The target was a molybdenum cofactor guanylyltransferase from Streptosporangiales, possibly a single domain of it: MTAYGGDVFDAVILAGGRAERLGGVDKPGLEVGGTPMVGNVAAAAREAGRVVIVGPARAIPGAVFVREDPPGAGPVPALRAGLAEVTAPWVVLLAGDLPFLAPSHLSTLLAQTGAGRGVVAVDGEGREQWLLGVWEAAGLREALAAYEGRSLRGLLAPLVGRRVPLPRQAWFDCDTRDDLEEARNERAG

The starting design was a 64-residue minibinder: MTLRERIRRKLRRLLRGYSLDGKEKYVNLEDEDDLYRVKVTLSPDPRSPDFILEIYDIKRVEPQ

Here is the predicted structure of the unmutated complex.
Amino acid sequence: MTAYGGDVFDAVILAGGRAERLGGVDKPGLEVGGTPMVGNVAAAAREAGRVVIVGPARAIPGAVFVREDPPGAGPVPALRAGLAEVTAPWVVLLAGDLPFLAPSHLSTLLAQTGAGRGVVAVDGEGREQWLLGVWEAAGLREALAAYEGRSLRGLLAPLVGRRVPLPRQAWFDCDTRDDLEEARNERAG
Amino acid sequence: MTLRERIRRKLRRLLRGYSLDGKEKYVNLEDEDDLYRVKVTLSPDPRSPDFILEIYDIKRVEPQ
Repeated sequence: MTAYGGDVFDAVILAGGRAERLGGVDKPGLEVGGTPMVGNVAAAAREAGRVVIVGPARAIPGAVFVREDPPGAGPVPALRAGLAEVTAPWVVLLAGDLPFLAPSHLSTLLAQTGAGRGVVAVDGEGREQWLLGVWEAAGLREALAAYEGRSLRGLLAPLVGRRVPLPRQAWFDCDTRDDLEEARNERAG
Repeated sequence: MTLRERIRRKLRRLLRGYSLDGKEKYVNLEDEDDLYRVKVTLSPDPRSPDFILEIYDIKRVEPQ
């Protein structure tokens, strides 16, 4: 087993995502290739000590589901709810709508944790993917204790020690009907 | 042992160390080749070093 097993990190998956462009549906529960997208994300994080999903409960083996109170209060309250279950020193923080995320993408991020309190993925244009990263749990707790903002960017940006380019498969998310059709066609084919 | 008794034993092992905040958690676990989704809460037990595990629902998950 690698050095990135259960004593090193837990996973927190934020799966209450907006689905406005898809007609208001539960986006992480939409299926790609017969698997809910949140299920793929959980499977990518299978080496975590704990997989905590913040969102509507689903039949995903090995995951524990919690919700922020009130449900839908936003990404920072959702992170607080998930972080309450974390005991590992590092947290892999993930969106629930990454249909092609793989364990190798997480290994890449975890390998970069030696500098600072956080590692964030960047896309092909260098834009930070705030729900694809690895954060020191103590740093997150300290930041959350003092934070009065509403955005993950505002909370997480001060913690970043490394920005790591990942291939499109890692950060591809289904935001529109065209994206969903693209993802389903790739899985079917 | 009954299904409920087996699930309770598995949950006590699985959920050791999780927050005892009394808020709803959902856990998926396998038993005898079936997958179950179980709604629980965890709270402190003032009379024991163990925690109070309340099981509110056990649903067998149908295969897709």

The site centred on a target loop, Ala57 to Gly62, and the strand after it, Ala63 to Val66, with Arg50 on another strand and Glu85 on a helix. The binder laid its first strand along this edge and reached Arg50 and Glu85 with the preceding loop. All structures and binding effects here were computed, and nothing was measured. Each mutant was made from, and compared with, the best design so far, called the template.

## Mutant 1: Asn28→Met

When Asn28→Met was modeled, the complex was greatly stabilized. In the binder's first strand, Asn28 had hydrogen bonded to the backbone of target Arg58 and Ile60. Methionine gave up those bonds but packed against target Arg58, Ala59, Ile60 and Phe65, while its backbone paired with Gly62 and Ala63. Binder Glu30 also reached target Pro61, though binder Val61 left Ala59. The flexible, nonpolar chain probably filled this bend well, and Met28 entered the template.

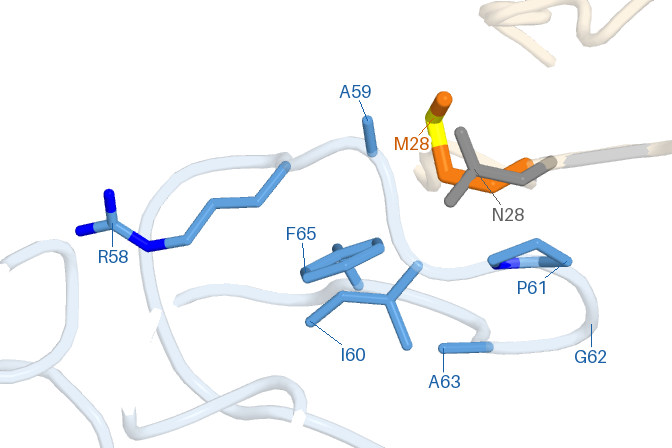
Asn28→Met beside target Arg58 to Ala63 and Phe65, with the old side chain gray, the new one orange and target residues blue. Dashes in these pictures mark polar contacts in a single prediction; the text goes by what most predictions agree on, which may be fewer bonds.

## Mutant 2: Tyr26→Phe/Leu35→Thr

Tyr26→Phe/Leu35→Thr yielded a far looser predicted binder, with no reliable placement on the target. Tyr26 had packed against target Ala57 and Phe65 and paired backbones with Phe65, while Leu35, in the second strand, had covered target Ala59 and Pro61. Either the missing hydroxyl or the smaller, more polar threonine could have been responsible.

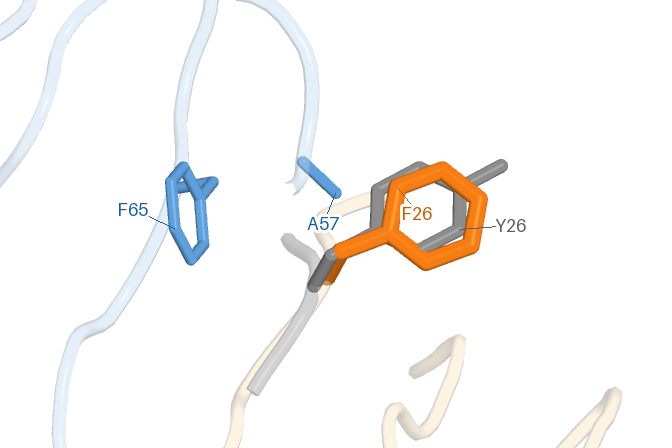
Tyr26→Phe laid onto the template's pose, with target Ala57 and Phe65.

## Mutant 3: Val27→Ile

Per the model, Val27→Ile probably lowered affinity sharply. Val27 had rested on target Val64, whereas isoleucine only grazed Ala63 and Val64. The binder shifted, and its Met28 lost the backbone bond to target Ala63. There seemed to be no room for even one more carbon.

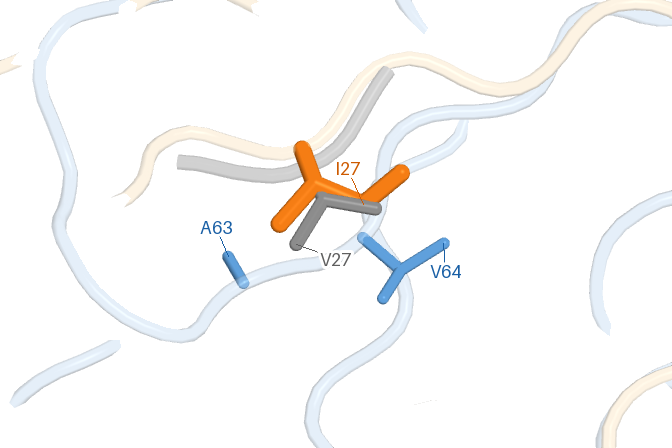
Val27→Ile beside target Ala63 and Val64.

## Mutant 4: Tyr18→Pro

Under Tyr18→Pro, the predicted interaction was disfavoured. From the binder's loop, Tyr18 had lain against target Arg50, Val64 and Glu85, but proline only brushed Arg50, Glu85 and Thr87. Binder Ser19 lost its hydrogen bonds to Glu85, and new contacts from binder Leu14, Ser19 and Lys25 did not compensate. Proline was likely too small and restrictive to replace an aromatic ring.

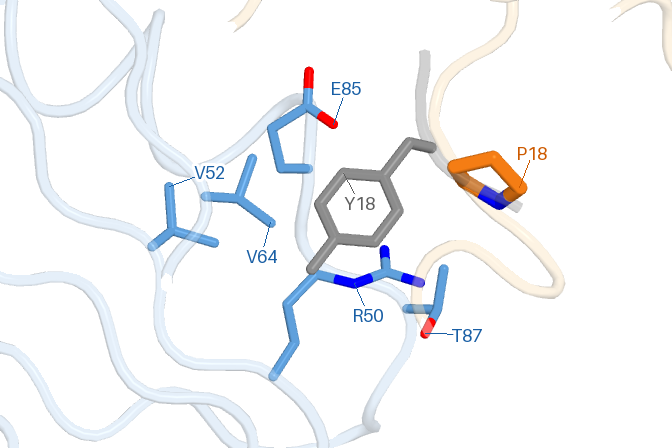
Tyr18→Pro with target Arg50, Val52, Val64, Glu85 and Thr87.

## Mutant 5: Arg16→Tyr/Tyr18→Phe

All told, Arg16→Tyr/Tyr18→Phe was predicted to bind far more weakly, and no trustworthy complex emerged. Binder Arg16 had hydrogen bonded through its backbone to target Arg50, next to the patch covered by Tyr18. Tyrosine could in principle make the same bond, and phenylalanine keeps the ring, so the old contacts did not explain the loss.

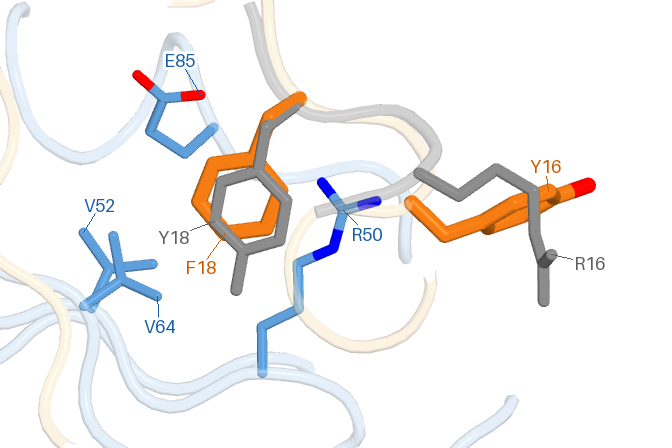
Arg16→Tyr/Tyr18→Phe laid onto the template's pose, with target Arg50, Val52, Val64 and Glu85.

## Mutant 6: Tyr26→His/Gln64→Arg

What Tyr26→His/Gln64→Arg did in the model, basically, was reduce binding severely, leaving the pose uncertain. Histidine offered a smaller, more polar ring to target Ala57 and Phe65. The binder's terminal Gln64 had only skimmed target Glu31, Gly34 and Ala59. That made position 26 the likelier cause, though it was not isolated.

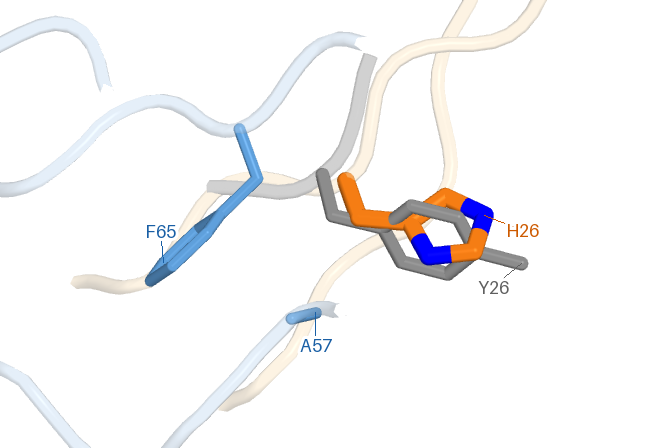
Tyr26→His laid onto the template's pose, with target Ala57 and Phe65.

## Mutant 7: Met28→Leu

When Met28→Leu was modeled, the complex was strongly destabilized and had no dependable geometry. Leucine is hydrophobic too, but its fork may not have followed the path that unbranched methionine took between target Arg58, Ile60 and Phe65. Shape apparently mattered as well as hydrophobicity.

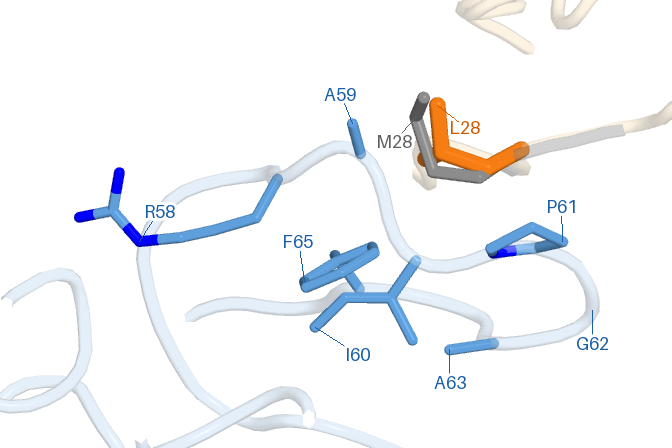
Met28→Leu beside target Arg58 to Ala63 and Phe65.

## Mutant 8: Met28→Asn/Glu54→Thr

Met28→Asn/Glu54→Thr gave a much looser predicted binder that found no convincing position. Binder Glu54, in the third strand, had made no steady target contact. Restoring asparagine undid the earlier gain from methionine, which could have accounted for the drop, although an indirect effect of Thr54 remained possible.

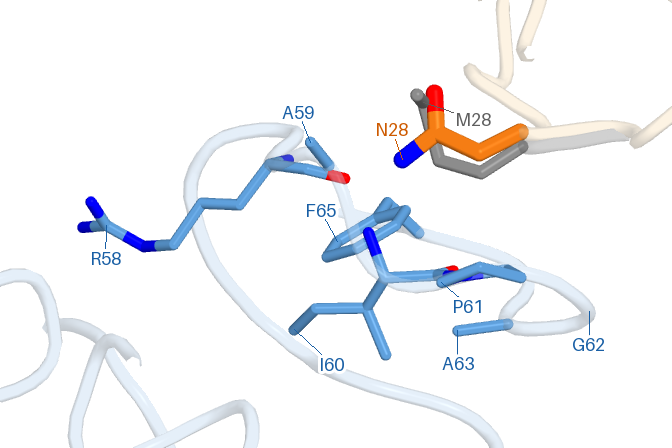
Met28→Asn laid onto the template's pose, with target Arg58 to Ala63 and Phe65.

## Mutant 9: Lys25→His/Gln64→Phe

According to the model, Lys25→His/Gln64→Phe probably cut affinity heavily, and the docking became unreliable. Lys25, in the first strand, had packed on target Val64 and formed a salt bridge with Glu85. Shorter, mostly neutral histidine would struggle to replace that bridge, but the new ring at the binder's terminus may also have contributed.

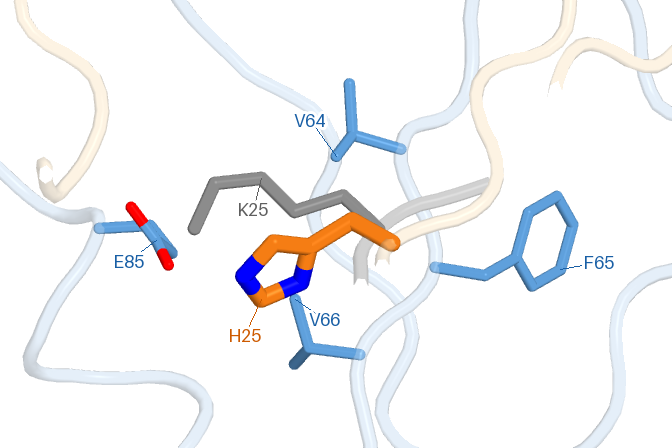
Lys25→His laid onto the template's pose, with target Val64, Phe65, Val66 and Glu85.

## Mutant 10: Tyr18→Phe

Under Tyr18→Phe, the modeled interaction was favoured. Phenylalanine kept the packing against target Arg50, Val64 and Glu85, and binder Leu15 now reached Val64 as well. The ring evidently mattered and the hydroxyl was dispensable. This also pointed to Arg16→Tyr, alone or in combination, as the trouble in mutant 5. Phe18 joined Met28 in the template.

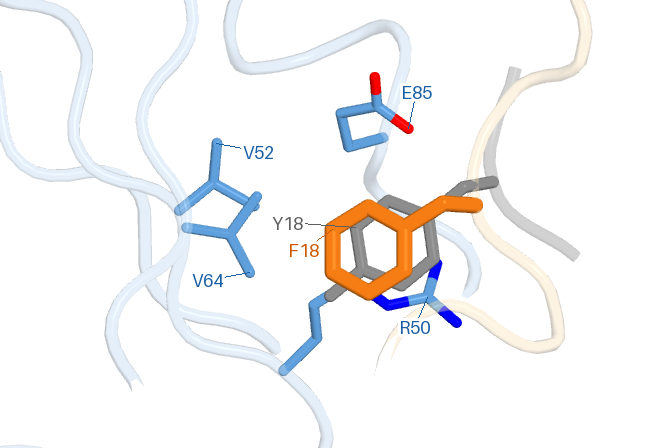
Tyr18→Phe with target Arg50, Val52, Val64 and Glu85.

## Mutant 11: Leu35→His

Overall, Leu35→His was expected to bind much more weakly, and the model could not place it with confidence. Leucine had given target Ala59 and Pro61 a nonpolar partner. A flat, polar ring apparently could not take over that role among this template's neighbouring side chains.

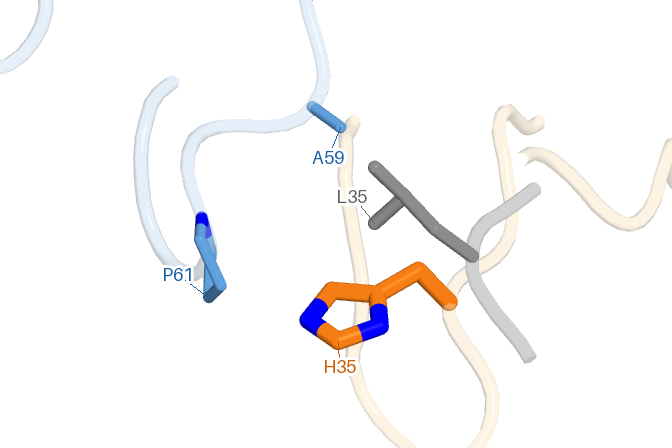
Leu35→His beside target Ala59 and Pro61.

## Mutant 12: Met28→Asn/Leu35→His

What Met28→Asn/Leu35→His did was greatly reduce predicted binding, again without a credible pose. It removed two hydrophobic side chains from the target's loop, both of which had touched Ala59. Asparagine at 28 was not enough to rescue histidine at 35.

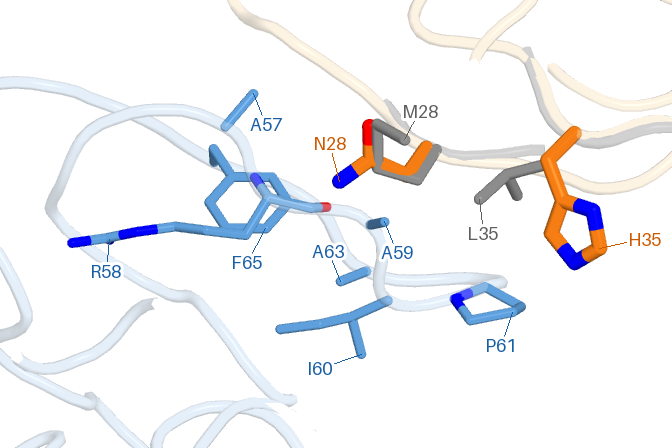
Met28→Asn/Leu35→His laid onto the template's pose, with target Ala57 to Pro61, Ala63 and Phe65.

## Mutant 13: Arg37→Leu

When Arg37→Leu was modeled, the complex was heavily destabilized. Both side chains packed on target Ala57 from the binder's second strand, so the visible changes lay elsewhere: binder Tyr26 lost target Ala57, and Met28 lost Phe65. Leucine may have disturbed how those neighbours sat.

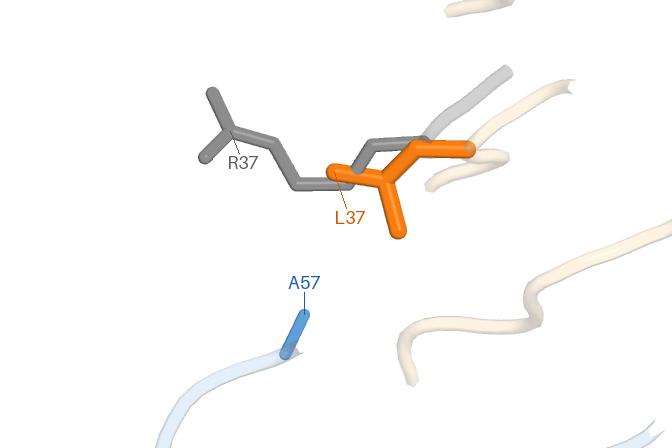
Arg37→Leu beside target Ala57.

## Mutant 14: Met28→Ile

Met28→Ile produced a far looser binder in the prediction. Isoleucine kept methionine's packing partners and added target Pro61, but the backbone bond to target Ala63 disappeared, and binder Arg37 left Ala57. As with leucine, branching seemed to fit poorly, here at the expense of strand pairing.

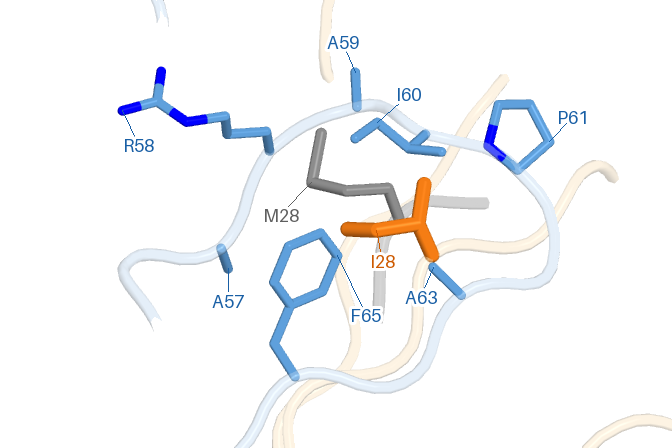
Met28→Ile with target Ala57 to Pro61, Ala63 and Phe65.

## Mutant 15: Met28→Asn/Arg37→Leu

Per the model, Met28→Asn/Arg37→Leu probably boosted affinity. Asn28 hydrogen bonded to the backbone of target Arg58, Ile60 and Ala63, kept the backbone pairing with Ala63, and packed on Ala59 to Pro61. Leu37 only grazed target Ala57 and Arg58. The binder's tail also engaged, with Val61 and Gln64 meeting target Ala59 and Pro63 meeting target Pro61, while binder Leu15 and Glu30 lost their contacts.

Leu37 had done badly beside Met28, and Asn28 had been inferior alongside Arg37, so the two appeared to depend on each other. Both went into the template.

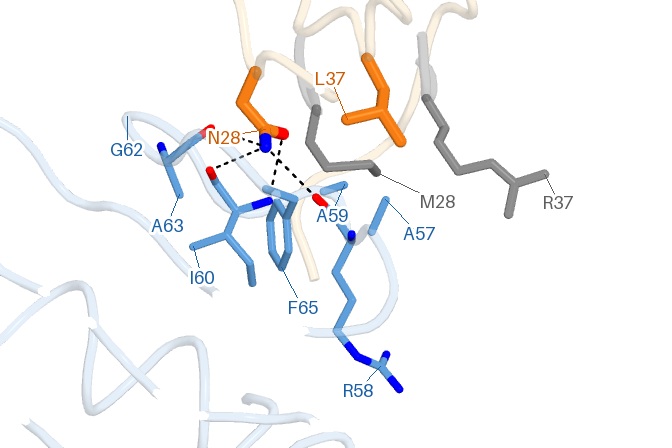
Met28→Asn/Arg37→Leu with target Ala57 to Ile60, Gly62, Ala63 and Phe65.

## Mutant 16: Arg9→Ile/Leu35→His

Under Arg9→Ile/Leu35→His, the computed interaction was favoured. Position 9, in the binder's helix, made no steady target contact before or after. His35 kept target Pro61 but not Ala59, and binder Leu37 settled against target Arg58, while binder Gln64 lost a hydrogen bond to Ala59. Histidine's earlier failures had both included Arg37, so Leu37 may have made it tolerable. Neither mutation could be credited alone, and both were carried forward.

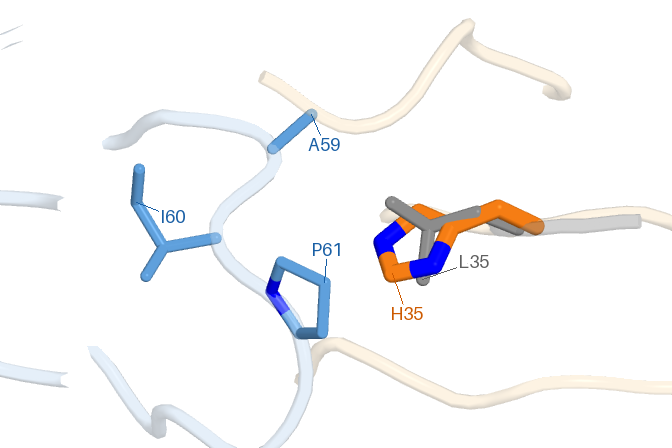
Leu35→His beside target Ala59, Ile60 and Pro61.

## Mutant 17: Leu37→Arg

All told, Leu37→Arg was predicted to bind far more weakly. Leucine had packed on target Arg58, whereas arginine only skimmed Ala57 to Ala59. Binder His35 lost target Pro61, although binder Gln64 regained its bond to Ala59. Charge repulsion from Arg58 was plausible, but Arg37 had been preferred beside Met28, so any penalty depended on its neighbours.

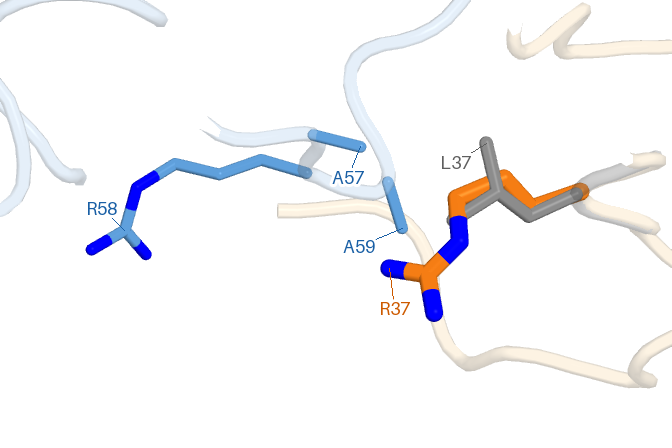
Leu37→Arg beside target Ala57, Arg58 and Ala59.

## What this target wants

The best design was mutant 16, carrying Arg9→Ile/Tyr18→Phe/Leu35→His/Arg37→Leu, with Asn28 restored. It ranked far above the start in the predictions and had a confidently modeled interface.

Its sequence was: MTLRERIRIKLRRLLRGFSLDGKEKYVNLEDEDDHYLVKVTLSPDPRSPDFILEIYDIKRVEPQ

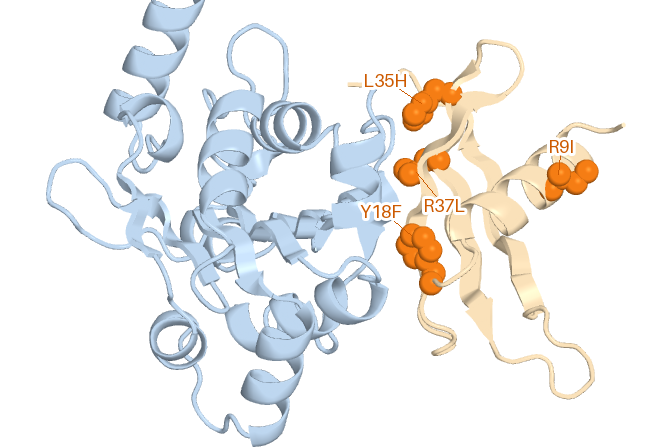
The final complex, with the target pale blue, the binder pale orange and side chains that differ from the start as orange spheres.

The predictions favoured a binder strand paired with the target's backbone at Ala63 and Phe65, with a compact valine at binder position 27 against target Val64. Binder position 18 did best with an aromatic ring, preferably phenylalanine, over target Arg50, Val64 and Glu85. Binder Tyr26 on target Ala57, Lys25 bridging to Glu85 and Arg16 beside Arg50 looked worth keeping, though each was only changed together with another residue. Binder Ser19 added hydrogen bonds to Glu85.

Against the target's loop, the predictions favoured matched combinations at binder positions 28, 35 and 37. Met28 worked with Leu35 and Arg37. Asn28, bonding to the loop's exposed backbone, did better still with Leu37 and an engaged tail, and that arrangement accepted His35 on target Pro61 when Ile9 came with it.

The choices the predictions argued against were proline at binder position 18, extra bulk at 27, leucine or isoleucine at 28, and swapping position 37 without its matching partner at 28.